# Nanobody substitutions against a ParE toxin

The target is the ParE toxin of a type II toxin-antitoxin system, parDE, from an unclassified Candidatus Kentron.

Target sequence: MKESRVRLSEKTDESLYEIHDYLTLSGSNVDLASAFVAGLGNYMEKALSFFPGRFPLYKGNIRRAVYPKNTNYLICFEINEDSAEVFVLDVVNARRYTRYKDLM

Starting nanobody (VHH) sequence: EVQLVESGGGVVQPGRSLRLSCAASGFYFAFASMHWVRQAPGKGLEWIGNINFKGTTNYNPSLKSLVTISRDDSTNTLYLQMNSLRAEDTAIYYCARSKYLQDPKPDFSYLESWGKGTLVTVSS

The predicted pose of the binder on its target:
């Protein structure tokens, strides 16, 4: 068995709620927001369980995968080779992250 | 904080059906792989089945014809439908959350959050 099990951090849980809320409030209906976030989950499961090391290192042991259906979304994760585990540290929208910093 | 609260237990007659609920909070429920597990008096834990975030279910082969697991992501609720209940189905029923997105196997070590359970007693 060569596949890694994908685990989500508490920060990722929080970020997924924030993404869903943002999409709902910005004019998407609840169903469209849920479908988008479900697509992120499906991508994380499939893309990170198989050859997660193909995604480039960003900082230290942290890797980033760009979500291909919306390239503003970045999945930050690390690989634990000993336990065959991928730990997703966060999912961020690069445009929203930049704007939040600009507004502060 | 993660919370899982089972409900719907009670005393039922053999041959009847019962639906249990598990109300979830404190995590993104729609991505959780959720499990039902039971413990009969004086016995060990018995895995009933799971449902992953895509809605795919896997069942204990010995219970497959008697149980159905479903989820409602809009209300953060996990369900267990049990049919044709027998005295041997008397147990405390627990819901649990897996650490992993893909966790179709009955490995209790991967279950990180558990409810307190709800008692089902099947008696005539």
């Amino acid at each position: 068995m060569k596949e890694s099990r994908v685990r989500l951090s508490e920060k990722t849980d929080e970020s997924l709620y924030e993404i869903h809320d943002y999409l709902t409030l910005s004019g998407s209906n609840v169903d469209l927001a849920s479908a988008f976030v479900a697509g992120l989950g499906n991508y994380m499961e499939k893309a990170l369980s198989f050859f997660p090391g193909r995604f480039p290192l960003y900082k230290g042991n942290i890797r980033r995968a760009v979500y291909p259906k919306n390239t503003n979304y970045l999945i930050c994760f690390e690989i634990n080779e000993d336990s065959a585990e991928v730990f997703v540290l966060d999912v961020v929208n690069a445009r929203r992250y930049t704007r939040y910093k600009d507004l502060m | 904080e993660v919370q899982l609260v089972e409900s719907g237990g009670g005393v039922v007659q053999p041959g009847r059906s019962l639906r249990l609920s598990c109300a979830a909070s404190g995590f993104y429920f729609a991505f959780a792989s959720m499990h039902w597990v039971r413990q009969a008096p004086g016995k060990g834990l018995e895995w009933i089945g799971n449902i992953n975030f895509k809605g795919t279910t896997n069942y204990n082969p010995s219970l497959k014809s008697l149980v159905t697991i479903s989820r409602d992501d809009s209300t953060n609720t996990l369900y267990l439908q049990m049919n044709s209940l027998r005295a041997e189905d008397t147990a405390i029923y627990y819901c649990a959350r897996s650490k992993y997105l893909q966790d179709p196997k009955p490995d209790f070590s991967y279950l990180e959050s558990w409810g307190k359970g709800t008692l089902v007693t099947v008696s005539s």

The site on the target includes a helical surface, with D13, L16, Y17, V37, G41 and E45, and strands bearing R5, V6, R7, L8 and E85. The binder's CDR1 and CDR2 loops mainly face the helices, while its CDR3 loop reaches the strands. All structures and binding effects here are computed predictions, not laboratory measurements.

## Step 1: Q102Y

Binder Q102, in CDR3, hydrogen-bonds to the backbone of target S4 and V6 and rests against R5, V6 and E45. How does Q102Y compare with the starting design in predicted affinity?

Result: It matches it closely, and the starting design stays. Tyrosine keeps only the contact with target E45, which suggests that the glutamine's hydrogen bonds are dispensable.

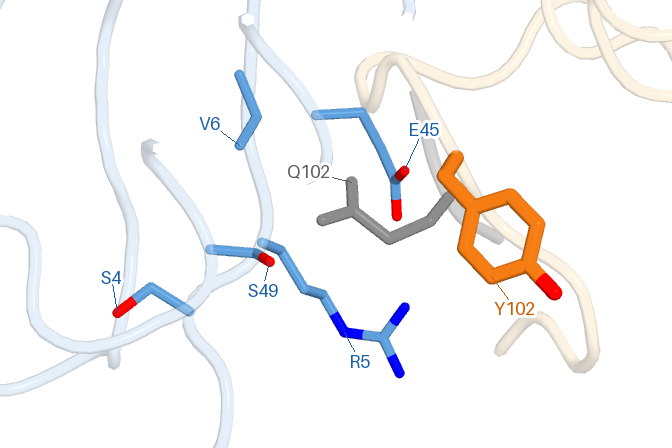
Q102Y near target S4, R5, V6 and E45, with the old side chain gray, the new one orange and target residues blue. Only one of the repeated predictions is pictured each time, with dashes for its possible hydrogen bonds; the description keeps to bonds found in a majority of the models.

## Step 2: Y100Q

Binder Y100, in CDR3, lies against target R5, R7 and E85 and hydrogen-bonds to E85. Does Y100Q help predicted binding, hurt it, or leave it unchanged?

Result: It hurts badly in the prediction and is dropped. The variant cannot be placed reliably on the target. Glutamine can form hydrogen bonds, but probably cannot replace the broad ring that lies against the arginines.

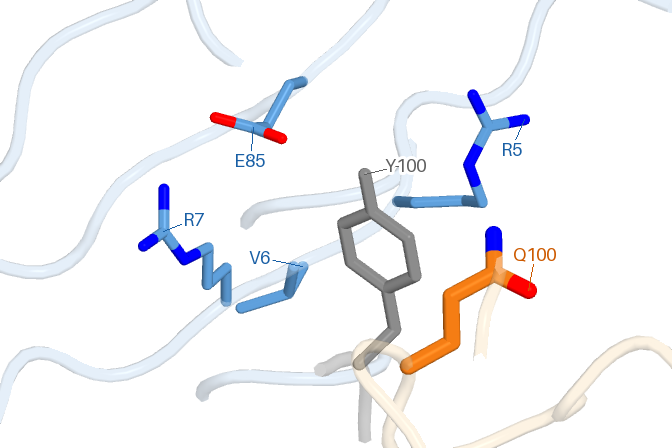
Y100Q laid onto the earlier design's pose, beside target R5, R7 and E85.

## Step 3: K54D

Binder K54, in CDR2, hydrogen-bonds to target N42 and forms a salt bridge with E45, while sitting near the positive K46. Is K54D predicted to strengthen or weaken binding?

Result: It is predicted to strengthen it, and K54D is carried forward. Aspartate makes no lasting target contact. Binder L101 also loses its contact with target E45, and binder Q102 its hydrogen bonds to target S4 and V6. Relief of the repulsion from target K46 may outweigh these losses.

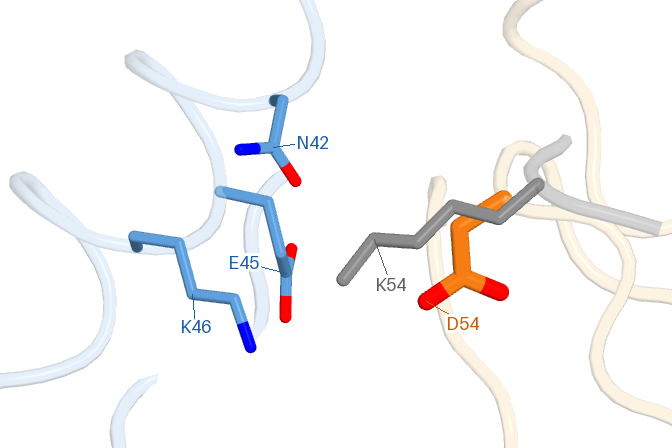
K54D with target N42, E45 and K46.

## Step 4: L101N

Binder L101, in CDR3, makes a backbone-to-backbone hydrogen bond with target V6 and nestles against V6 and L8. Should the L101N variant bind more tightly or more loosely than the best design so far?

Result: Far more loosely, by prediction, so leucine stays. No dependable bound arrangement emerges. Asparagine has the same backbone groups, so the likely problem is a polar amide facing nonpolar target side chains.

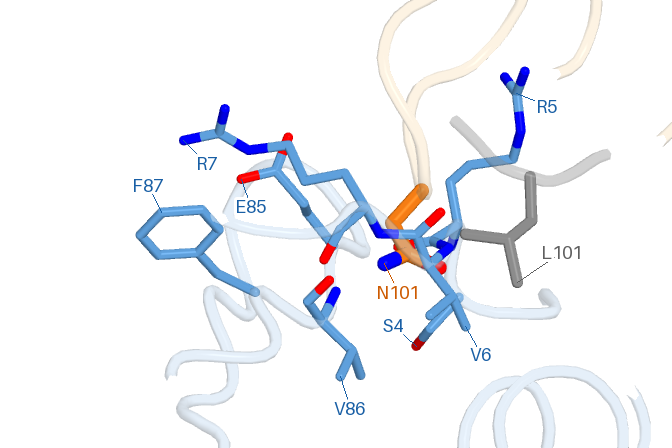
L101N laid onto the earlier design's pose, near target R5, V6, R7 and F87.

## Step 5: F31H

Binder F31, in CDR1, sits in a hydrophobic patch formed by target L8, L16, V37, A38, G41 and M44. How does F31H compare with the best design so far?

Result: Its predicted affinity falls far short, and it is set aside. Histidine touches target L16, V37 and G41 and hydrogen-bonds to the V37 backbone. That bond probably fails to repay the cost of burying a polar ring.

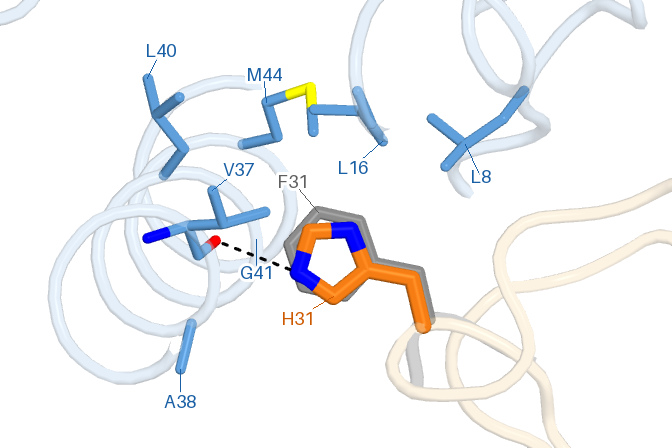
F31H among target L8, L16, V37, G41 and M44.

## Step 6: R97I

Binder R97, at the start of CDR3, forms a salt bridge with target D13. Is R97I helpful, harmful or neutral?

Result: Very harmful to predicted binding, so arginine remains. The modelled complex becomes uncertain. Isoleucine is short and uncharged, and it presumably leaves target D13 without its partner.

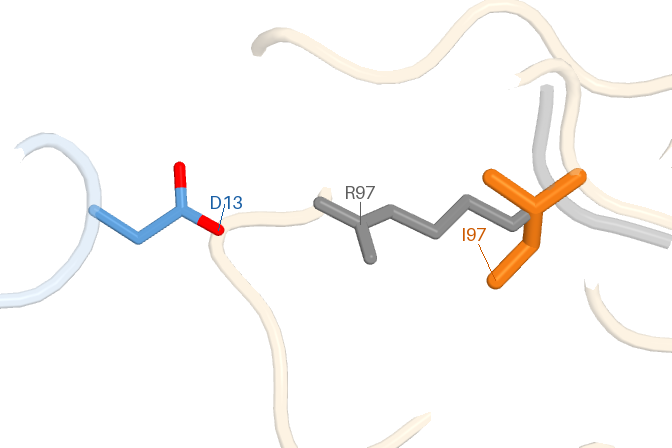
R97I beside target D13.

## Step 7: F31S

The ring of binder F31 spans the target's hydrophobic patch, including L8, L16, V37 and M44. Is F31S predicted to strengthen or weaken binding?

Result: It is predicted to weaken it greatly and is not kept. The variant has no trustworthy placement. Serine, small and polar, would probably leave much of the patch uncovered.

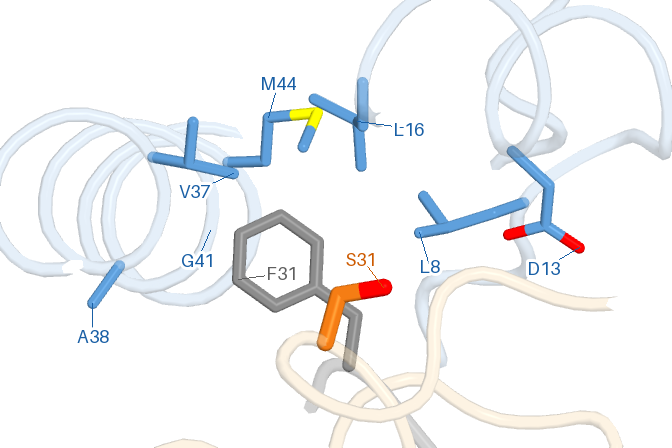
F31S with target L8, L16, V37 and M44.

## Step 8: F31L

Binder F31 presents a flat aromatic face to target L8, L16, V37, A38, G41 and M44. Should the F31L variant bind more tightly or more loosely than the best design so far?

Result: More tightly, by prediction, and F31L joins K54D. Leucine rests against just L16 and G41 of the target. Binder L101 regains contact with target E45, while binder Y28 loses contact with target D13. The contacts alone do not explain the gain, though leucine may fit more comfortably while remaining hydrophobic.

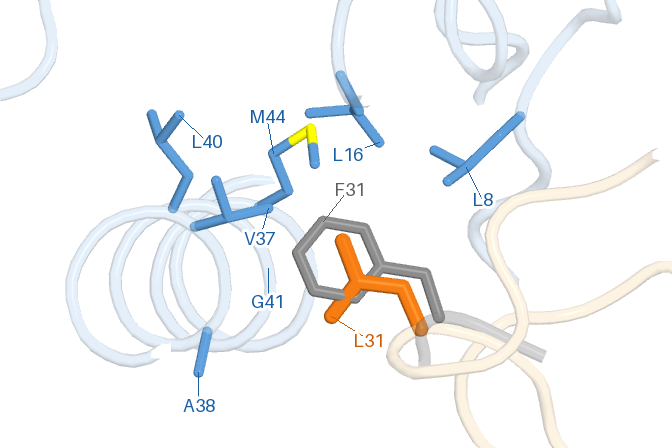
F31L among target L8, L16, V37, G41 and M44.

## Step 9: L31W

Binder L31 now touches L16 and G41 on the target's helices. How does L31W compare with the best design so far?

Result: It falls well short in predicted affinity, so leucine is retained. How the variant would sit on the target is unclear. Tryptophan is hydrophobic, but its double ring is probably too bulky for a space that accepts leucine or phenylalanine.

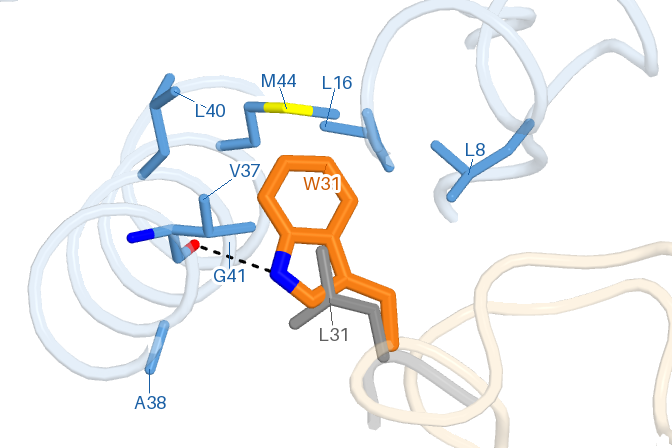
L31W with target L16, V37, G41 and M44.

## Step 10: Y100I

Binder Y100 lays its ring against target R5, R7 and E85, with a hydrogen bond to E85. Does Y100I help, hurt or make no difference?

Result: It hurts predicted binding severely and is dropped. Isoleucine still touches target R5 and R7 but loses all contact with E85. Since glutamine also fares poorly, this position seems to favor a flat ring and a polar tip together.

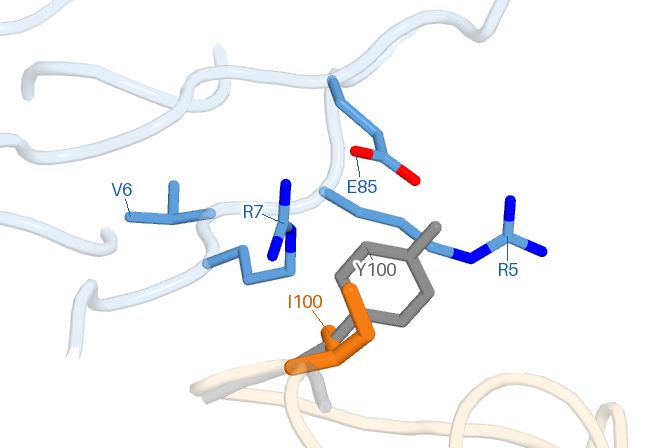
Y100I beside target R5, R7 and E85.

## Step 11: L31V

Binder L31 reaches target L16 and G41, and valine is similarly nonpolar but a carbon shorter. Is L31V predicted to strengthen or weaken binding?

Result: It is predicted to weaken it sharply, and leucine stays. Valine only grazes target L8, L16, V37 and G41, so it likely lacks the reach to fill the patch.

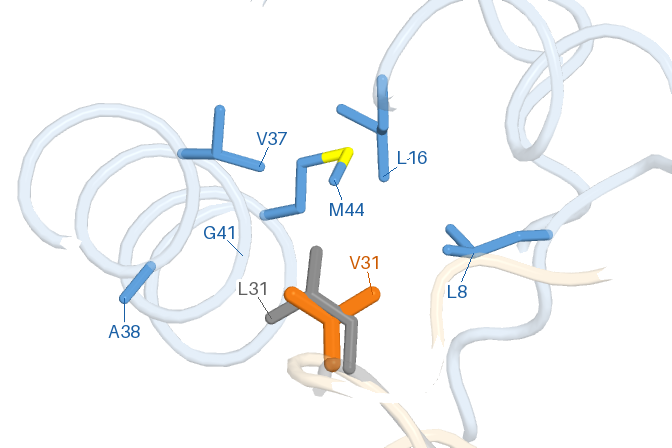
L31V among target L8, L16, V37 and G41.

## Step 12: Y28L

Binder Y28, in CDR1, lies against L16, Y17, H20 and V37 on the target's helices. Should the Y28L variant bind more tightly or more loosely than the best design so far?

Result: Much more loosely in the prediction, so it is set aside. Leucine keeps target L16, H20 and V37 but loses Y17. Binder F27 also loses its backbone hydrogen bond to target Y17, and binder F53 its contact with target E45, although binder L31 now reaches target V37. The tyrosine ring may help seat the surrounding loop.

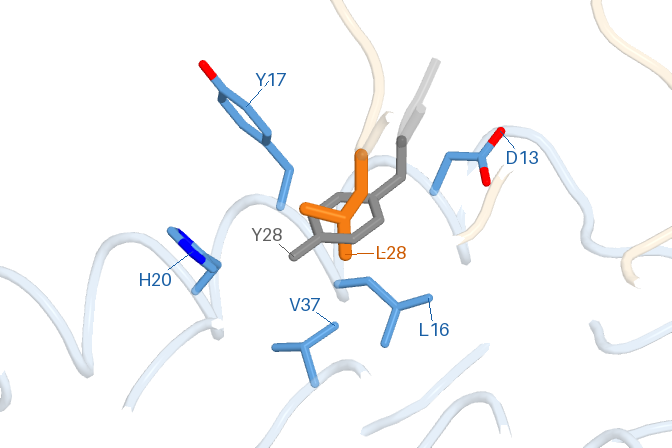
Y28L with target L16, Y17, H20 and V37.

## Step 13: Y28N

Binder Y28 meets both the rings of target Y17 and H20 and the aliphatic L16 and V37. How does Y28N compare with the best design so far?

Result: Its computed affinity falls far short, and tyrosine remains. The prediction settles on no reliable complex. Asparagine is probably too small and polar to cover this broad surface.

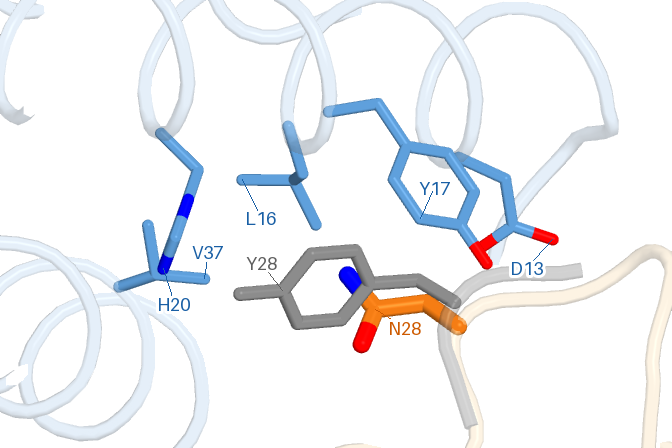
Y28N near target L16, Y17, H20 and V37.

## Step 14: Q102Y

With K54D+F31L in place, binder Q102 touches target E45 and hydrogen-bonds through its backbone to target R5. In this setting, is Q102Y helpful, harmful or neutral?

Result: Helpful to predicted binding, and it is carried forward. Tyrosine makes the same contacts, so they do not explain the gain. The substitution makes little difference in step 1, which suggests that its value depends on the rest of the binder. Here glutamine has already lost its bonds to target S4 and V6, so replacing it may cost less.

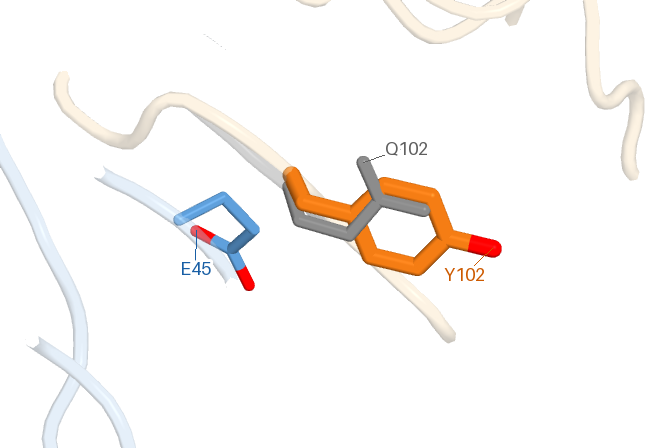
Q102Y beside target E45.

## Step 15: Y28E+Y100R

Binder Y28 rests on target L16, Y17 and V37, while binder Y100 meets target R5 and R7 and hydrogen-bonds to E85. Is Y28E+Y100R predicted to strengthen or weaken binding?

Result: It is predicted to weaken it greatly, and both tyrosines stay. The binder's placement is uncertain. Glutamate would bring charge to a largely nonpolar surface, and arginine could repel target R5 and R7, but their effects cannot be separated.

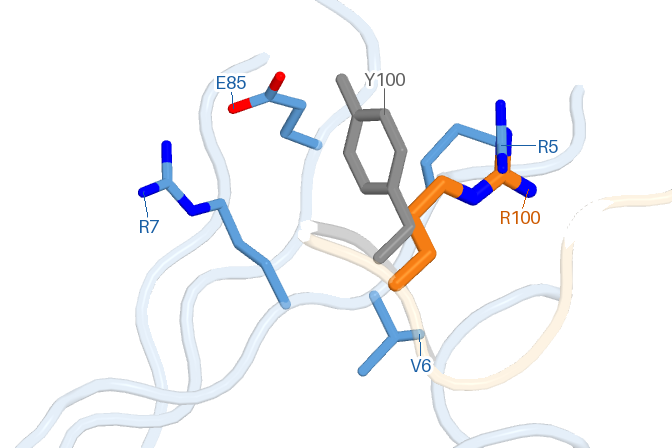
Y100R laid onto the earlier design's pose, beside target R5, R7 and E85.

## Step 16: P104D+Y110D

In CDR3, binder P104 only brushes target R5, while binder Y110 leans on that arginine and hydrogen-bonds to it. Should the P104D+Y110D variant bind more tightly or more loosely than the best design so far?

Result: More tightly, by prediction, and both substitutions are kept. Binder D110 forms a salt bridge with target R5, whereas binder D104 has no consistent target contact. Added negative charge plausibly suits this arginine-bearing strand, but neither substitution can be credited alone.

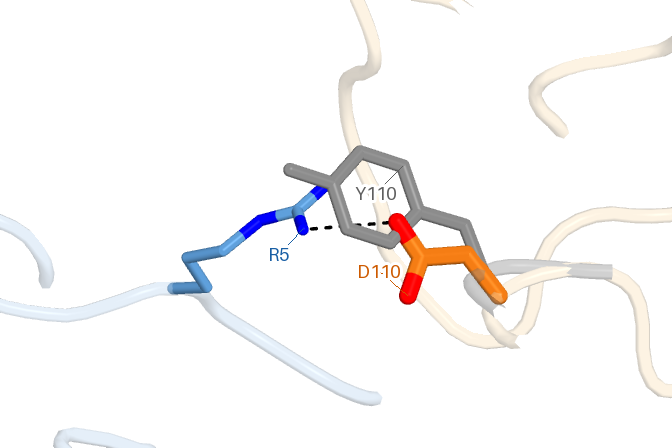
Y110D beside target R5.

## Step 17: Y100S

In this more acidic CDR3, binder Y100 still lies against target R5, R7 and E85 and hydrogen-bonds to E85. How does Y100S compare with the best design so far?

Result: It falls short in predicted affinity and is not kept. Serine trades those contacts for a hydrogen bond to target R5. Binder K99 now touches target R7, while target R5 gains a salt bridge with binder D107 and packing from binder D110. These contacts may partly offset the missing ring.

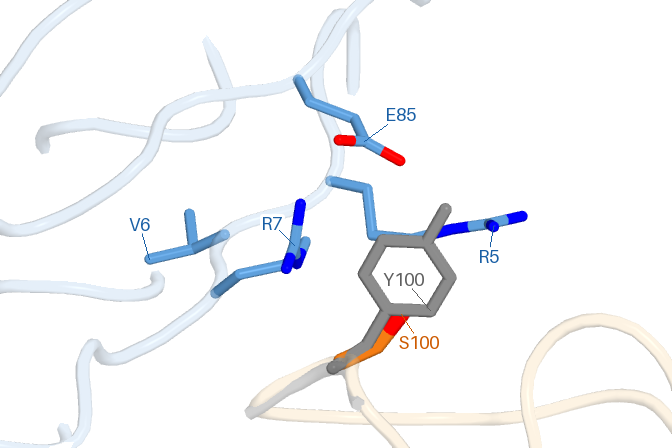
Y100S with target R5, R7 and E85.

## The resulting design

The best design overall carries F31L+K54D+Q102Y+P104D+Y110D. It is predicted to bind far better than the starting design, and its interface is modelled with confidence.

Final sequence: EVQLVESGGGVVQPGRSLRLSCAASGFYFALASMHWVRQAPGKGLEWIGNINFDGTTNYNPSLKSLVTISRDDSTNTLYLQMNSLRAEDTAIYYCARSKYLYDDKPDFSDLESWGKGTLVTVSS

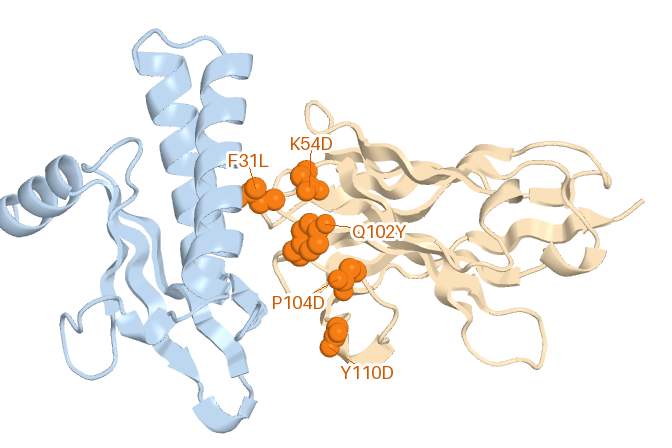
The whole final complex, with the target pale blue, the binder pale orange and side chains that differ from the start as orange spheres.

## What this target wants from a binder

Against the helices, the predictions favor tyrosine at binder position 28, covering target L16, Y17, H20 and V37, and a medium-sized hydrophobic side chain at 31, where leucine leads phenylalanine. They also favor binder R97 opposite target D13, and aspartate over lysine at 54, near target K46. Binder F53 and the backbone of F27 contact this surface too, though neither position is varied.

Along the strands, they favor binder Y100 against target R5, R7 and E85, and binder L101 against target V6 and L8. An acidic CDR3 appears to suit target R5, which forms salt bridges with binder D103 and D110 in the final model. Tyrosine at binder position 102, against target E45, is favored once K54D+F31L is present.

The predictions argue against polar, shorter or very bulky side chains at binder position 31, removing the ring at 28 or 100, a polar replacement at 101, and losing the positive charge at 97.